Designing a nanobody against a Paenibacillus MarR family transcriptional regulator

Target, a MarR family transcriptional regulator from Paenibacillus: MIKGANHISEQIHFVSILQKSYIQKQLSKIELNEIQARTINYILTHPGTIQRDLAQYLGKQDATITNILKNLEKGKYITRKITVGNERQKQLYLTEGGEKLAELIQNIFFDLEKVILSSLSNSEINNLMNGLKKVSHDLEQNT

Starting nanobody, numbered sequentially along the chain: QVQLQESGGGLVQAGGSLRLSCAASGNIRALLVMGWYRQAPGKEREFVAAIRSSGSTDYADSVKGRFTISRDNAKNTVYLQMNSLKPEDTAVYYCASFFNYYWGQGTQVTVSS

In silico complex, binder last:
Amino acid sequence: MIKGANHISEQIHFVSILQKSYIQKQLSKIELNEIQARTINYILTHPGTIQRDLAQYLGKQDATITNILKNLEKGKYITRKITVGNERQKQLYLTEGGEKLAELIQNIFFDLEKVILSSLSNSEINNLMNGLKKVSHDLEQNT
Amino acid sequence: QVQLQESGGGLVQAGGSLRLSCAASGNIRALLVMGWYRQAPGKEREFVAAIRSSGSTDYADSVKGRFTISRDNAKNTVYLQMNSLKPEDTAVYYCASFFNYYWGQGTQVTVSS
């Protein structure tokens, strides 16, 4: 755990690590990792997506996505359907079990949001959000 | 693939009540955690209330005891009952799925003193 940061950039990094640790700890209780969870949520919101679009969204190589999809299919959380005339691009859908898992995943991320919101006043939340947006804008322009 | 449409906003005197509705259409199976957010002039959007498909709810501290979120799964509609309204509740209210993937267009609530 990183502690004692004296600079805003180090504080942002430190909080990001804590959030990641919280999420991974909660996901492990339902036998998932973060990549699997984001895969399930993406398929929920993009039914019929293909592996290439999922890989692009997650920023991962196809081999990594192939392994994730095999594990999720073995767990009966997703199904694949062959597009008529294009058997190389299978469409991905959640099963009923996958949709129930997606709800557990969304609850975990929502619980993190509640922890963050409970730490701050409404005024502090507003100022923090505004500040983070300004910093993000300037960082995007300088890269 | 999901459309959210808010209604029920308007002008009301302080202490009054309004009921907002959010009708959903399209891929409604993706709407697992639904909520209301609001944005006052010059401020960022803030969380107001959320309801899960199970029916369990969460509220921002500023609205606890005054606002009630509910869900009618048969009508694919989420409601926000707003009682004891205050001028600081004046904002555009947005219906949204959690993680901000789907948003409505917003409905104006104005509370006059």

All structures and outcomes here are computed by a structure prediction model, not measured.

1. Problem: How does the binder replacement R52Y, in CDR2, compare with the starting design, which is the first reference? Solution: It scores below the reference, so R52 stays. Neither version has a reliable placement on the target, so contacts cannot explain the difference.

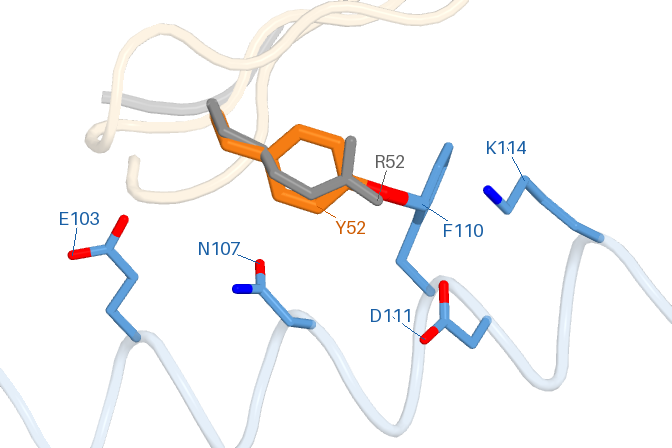
R52Y with target E103, N107, F110, D111 and K114, showing the old side chain in gray, the new one in orange and target residues in blue. Each close-up shows one of several predicted models, with close polar atoms joined by dashes; the description keeps to bonds found in a majority of the models.

2. Problem: What happens when Y101G removes an aromatic side chain from CDR3? Solution: The replacement is predicted to be beneficial, and this design becomes the reference. The binder now adopts a credible pose, although G101 makes no consistent contact with the target. The gain may be indirect: glycine could relieve crowding or allow a loop shape that brings its neighbors into place.

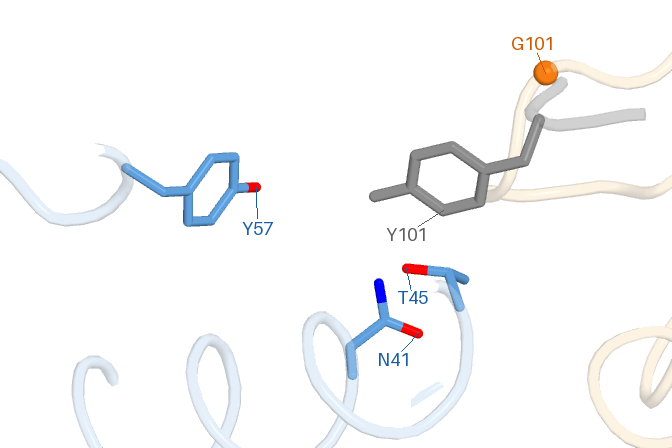
Y101G with target N41, T45 and Y57.

3. Problem: How does R29N in CDR1 fare? Solution: It underperforms the reference in silico and is dropped. Binder R29 forms a salt bridge with target E99, whereas the N29 design cannot be placed reliably. Asparagine is polar, but probably lacks the reach and charge that suit this glutamate.

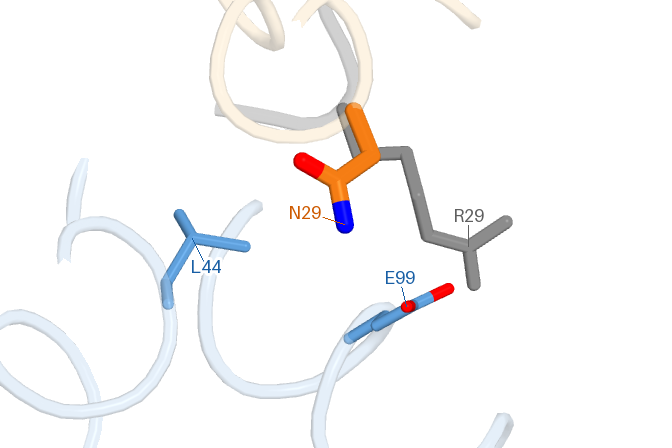
R29N with target L44 and E99.

4. Problem: What does R29A do at the same position? Solution: The design scores far below the reference, and R29 is kept. A methyl group cannot form the salt bridge to target E99, and the pose is again uncertain. Both replacements at this position suggest that the long, positive side chain helps anchor CDR1.

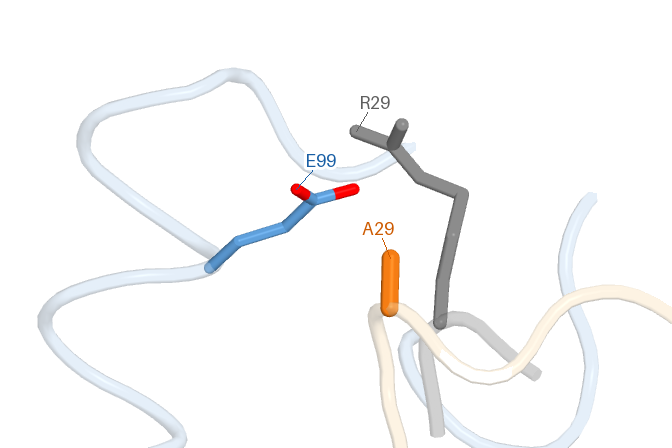
R29A laid onto the earlier design's pose, with target E99.

5. Problem: What is the effect of F99I in CDR3? Solution: It is predicted to be neutral, leaving the reference unchanged. Binder F99 rests against target N41, Q106 and F109, and isoleucine retains the contacts with Q106 and F109. This spot appears to accept a hydrophobic side chain without needing an aromatic ring.

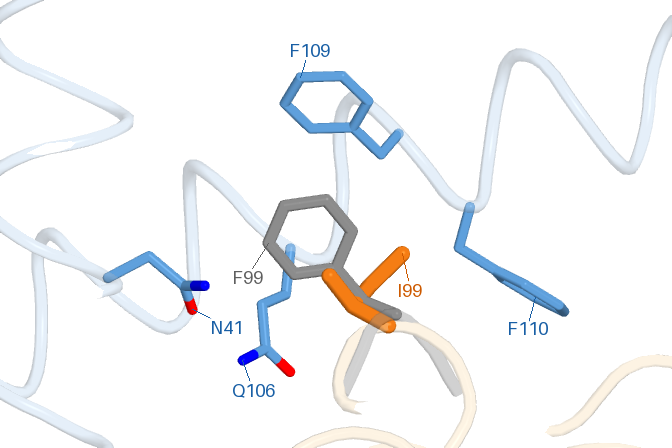
F99I with target N41, Q106, F109 and F110.

6. Problem: N100Q lengthens a CDR3 side chain while keeping its amide; how does it compare? Solution: This design is predicted to bind worse and is set aside. Binder N100 lies against target T45, but with glutamine no dependable pose emerges. Since the functional group is unchanged, side-chain length or an effect on loop shape is the likely cause.

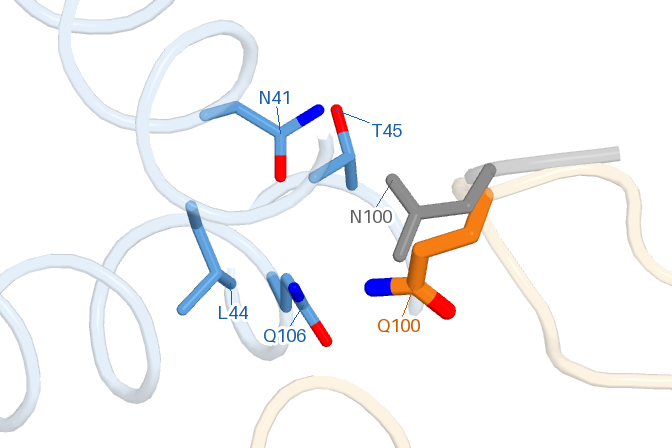
N100Q with target N41, L44, T45 and Q106.

7. Problem: What follows from S54K/F98M, in CDR2 and CDR3 respectively? Solution: The pair scores below the reference, and neither replacement is kept. Binder S54 makes a backbone hydrogen bond to target E103, while K54 only grazes that residue despite its opposite charge. Binder M98 still meets target F110, as F98 does, but without a ring. Either the lost bond or the altered packing could be responsible.

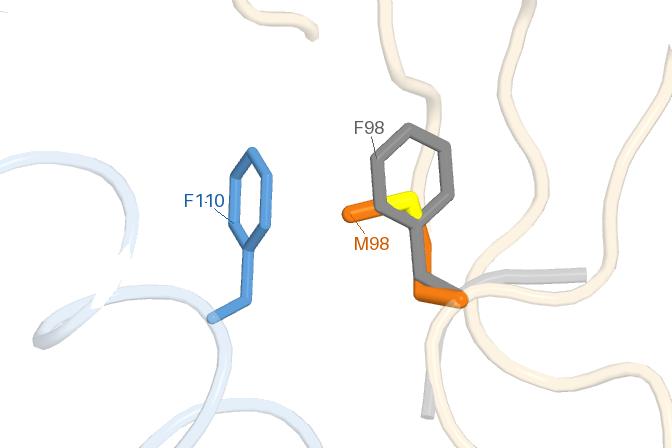
F98M with target F110.

8. Problem: How does A30I/N100D, changing CDR1 and CDR3 together, perform? Solution: It is predicted to be strongly deleterious and is discarded. In the reference, binder A30 sits against target L44 and T45, and binder N100 also touches T45. The new design has no trustworthy pose. Isoleucine may crowd this patch, or aspartate may bring an unpaired charge to it, but their effects cannot be separated.

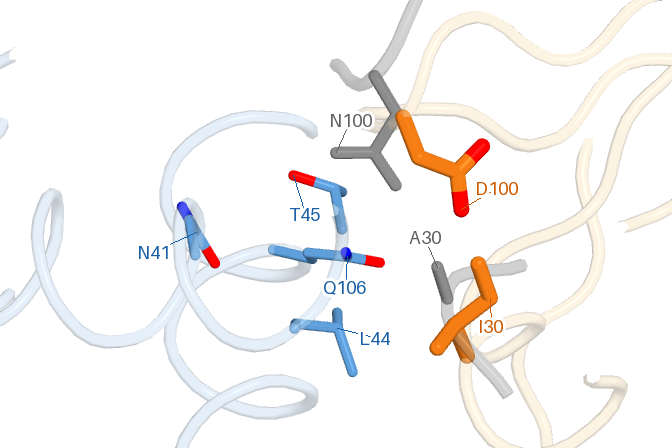
A30I/N100D with target N41, L44, T45 and Q106.

9. Problem: What does S54N in CDR2 do on its own? Solution: It scores about level with the reference, which keeps S54. The backbone hydrogen bond to target E103 gives way to a glancing contact, and binder R52 loses its hydrogen bond to target N107. Neither bond seems essential here, so losing the E103 bond may not be enough to explain design 7.

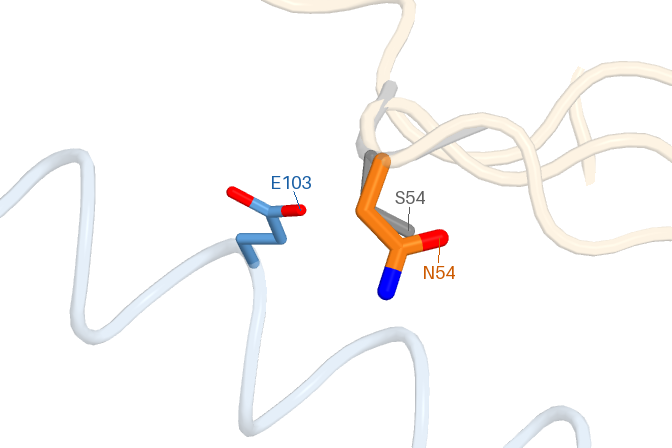
S54N with target E103.

10. Problem: How does V33I, which adds one carbon in CDR1, compare? Solution: It outperforms the reference in silico and takes its place. Binder V33 scarcely reaches target Q106 and N107, whereas I33 packs against both and against target F110. The longer branch probably fills a gap along this helix, burying more surface while preserving valine's branching near the backbone.

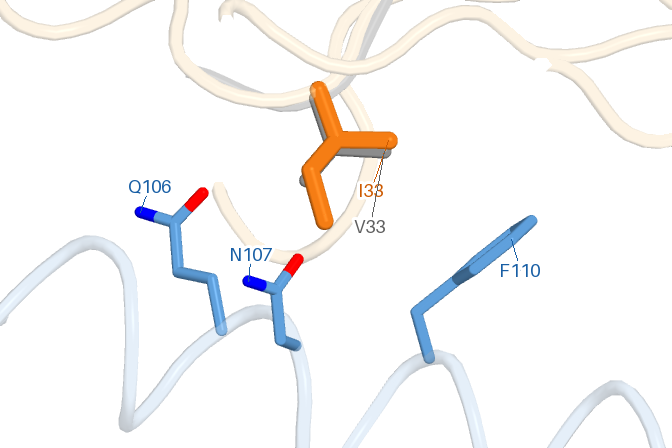
V33I with target Q106, N107 and F110.

11. Problem: What is the result of R52L in CDR2? Solution: The design is predicted to bind far worse, so the reference stands. Binder R52 lies against target N107 and F110, hydrogen-bonds to N107 and forms a salt bridge with target D111, though it is also near the positive target K114. Leucine leaves the pose unresolved. Losing the polar interactions apparently outweighs any relief from charge repulsion.

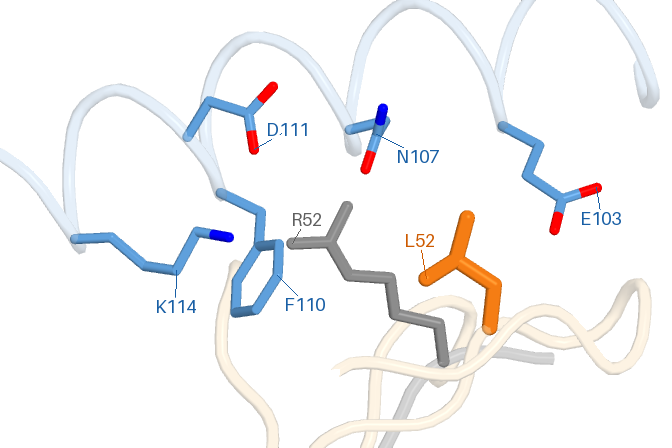
R52L with target E103, N107, F110, D111 and K114.

12. Problem: How does F99L in CDR3 fare? Solution: It scores above the reference and is carried forward. Leucine keeps the packing against target Q106 and F109 and gives up that against target N41, while binder R52 stops packing against target N107. Isoleucine retains the same partners in design 5 with no gain, so the contacts do not explain the improvement. Leucine's shape may fit better, although this design also carries I33.

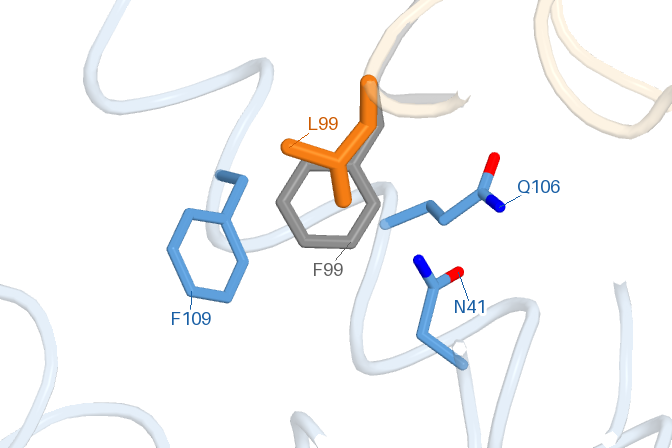
F99L with target N41, Q106 and F109.

13. Problem: What comes of S53A/Y102R, in CDR2 and CDR3 respectively? Solution: The pair is predicted to bind better, giving a new reference. Binder position 53 trades a hydrogen bond to target E103 for packing against it. Binder Y102 only brushes target T45, and R102 has no lasting target contact. Elsewhere, binder F98 and L99 gain backbone hydrogen bonds to target Q106 and N41 respectively, while F98 loses its packing against target E113. CDR3 may be seated better, but neither replacement can be credited alone.

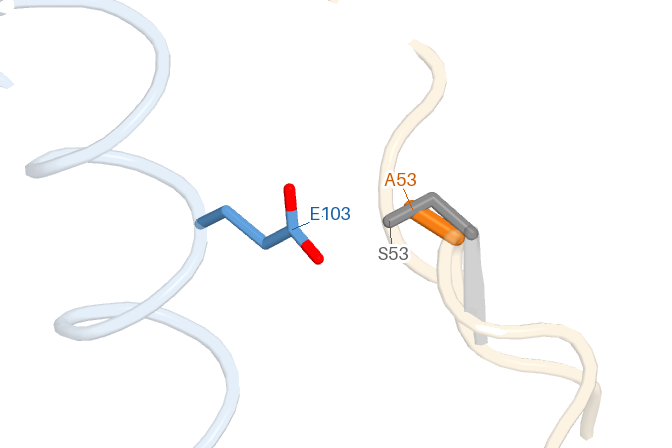
S53A with target E103.

14. Problem: How does R52I in CDR2 perform on this reference? Solution: It underperforms by a wide margin in silico and is not kept. Isoleucine cannot reproduce arginine's hydrogen bond to target N107 or salt bridge with target D111, and the binder's placement becomes uncertain. With tyrosine and leucine also scoring below arginine, the position seems to need charge and reach more than hydrophobic bulk.

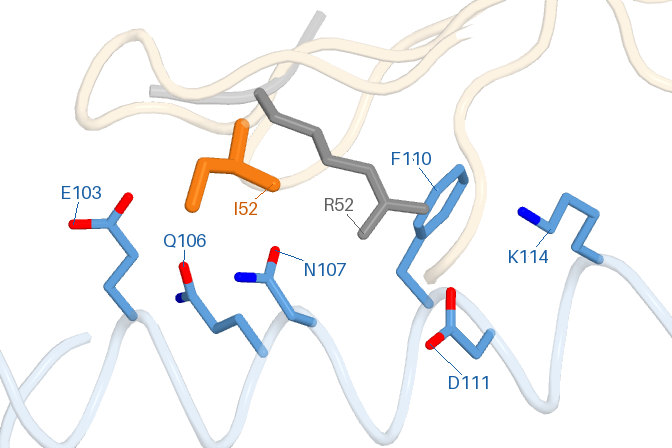
R52I with target E103, Q106, N107, F110, D111 and K114.

15. Problem: What is the effect of A50V/F98L, in CDR2 and CDR3 respectively? Solution: The combination is predicted to be highly deleterious, and the reference is retained. Binder A50 and F98 both press against target F110, and F98 also contacts target F109 and makes a backbone hydrogen bond to target Q106. The changed design has no convincing pose. Valine may crowd F110, leucine may cover it poorly, or both may contribute.

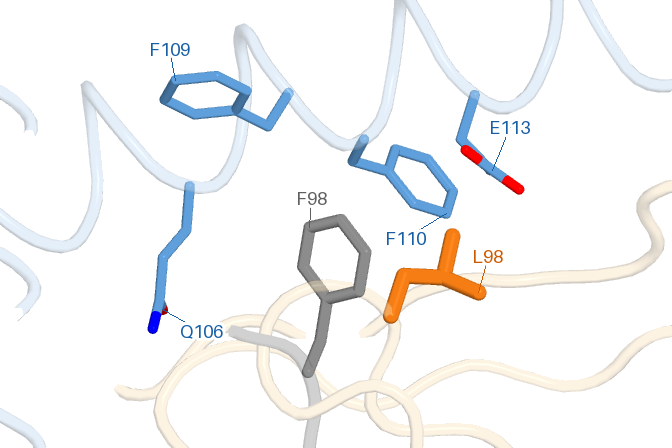
F98L with target Q106, F109, F110 and E113.

16. Problem: What does F98V in CDR3 do alone? Solution: It scores below the reference, so F98 remains. Valine still touches target F110 but loses the packing against target F109 and the backbone hydrogen bond to target Q106. Binder L99 also loses its backbone bond to target N41. Binder R52 and L99 gain packing against F110, and binder N100 gains a hydrogen bond to Q106, but these apparently do not compensate. The large ring seems better suited to spanning the target's adjacent phenylalanines.

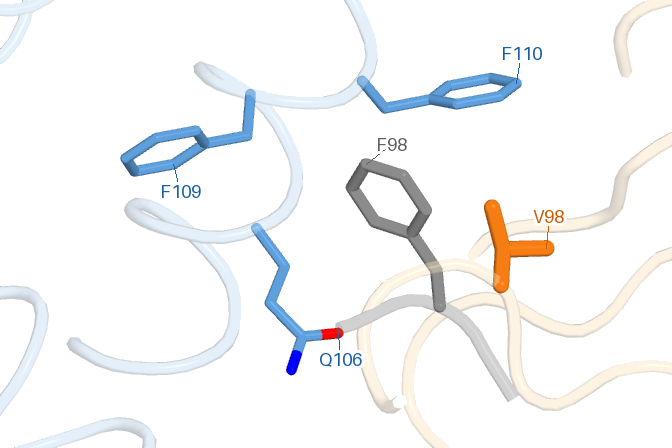
F98V with target Q106, F109 and F110.

The best design overall is design 13, which carries V33I/S53A/F99L/Y101G/Y102R. It scores far above the start and has a confidently predicted interface.

Final sequence: QVQLQESGGGLVQAGGSLRLSCAASGNIRALLIMGWYRQAPGKEREFVAAIRASGSTDYADSVKGRFTISRDNAKNTVYLQMNSLKPEDTAVYYCASFLNGRWGQGTQVTVSS

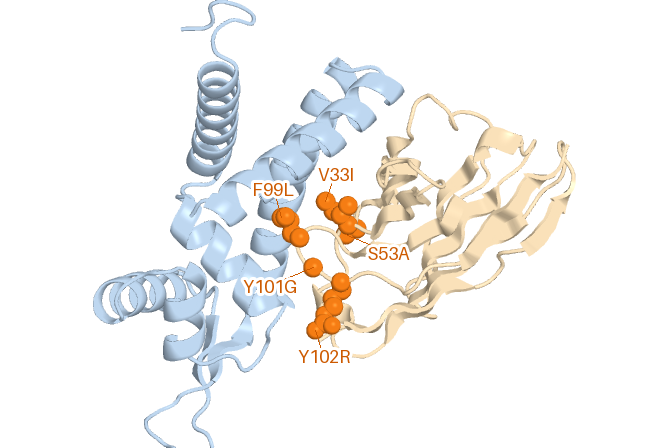
The final complex, with the target in pale blue, the binder in pale orange and side chains that differ from the start as orange spheres.

The predictions favor a binder that covers target Q106, F109 and F110, on one helix, with closely fitted hydrophobic side chains. On the binder, that means an aromatic ring at 98, leucine at 99 and isoleucine at 33, with F47 and A50 also meeting target F110. Around this core they favor arginines at binder positions 29 and 52, paired with target E99 and D111 respectively. Binder D58 and framework E44 form further modelled salt bridges with target K114 and K133, although no replacement tests them.

Near target L44 and T45, the predictions favor keeping the binder's compact A30 and N100, with glycine at 101. Binder A53 and R102 are favored as a pair, and position 54 tolerates asparagine. The changes to avoid are uncharged replacements for R29 or R52, valine in place of the ring at 98, and glutamine at 100. S54K/F98M, A30I/N100D and A50V/F98L are also disfavored, with the evidence applying to each pair as a whole.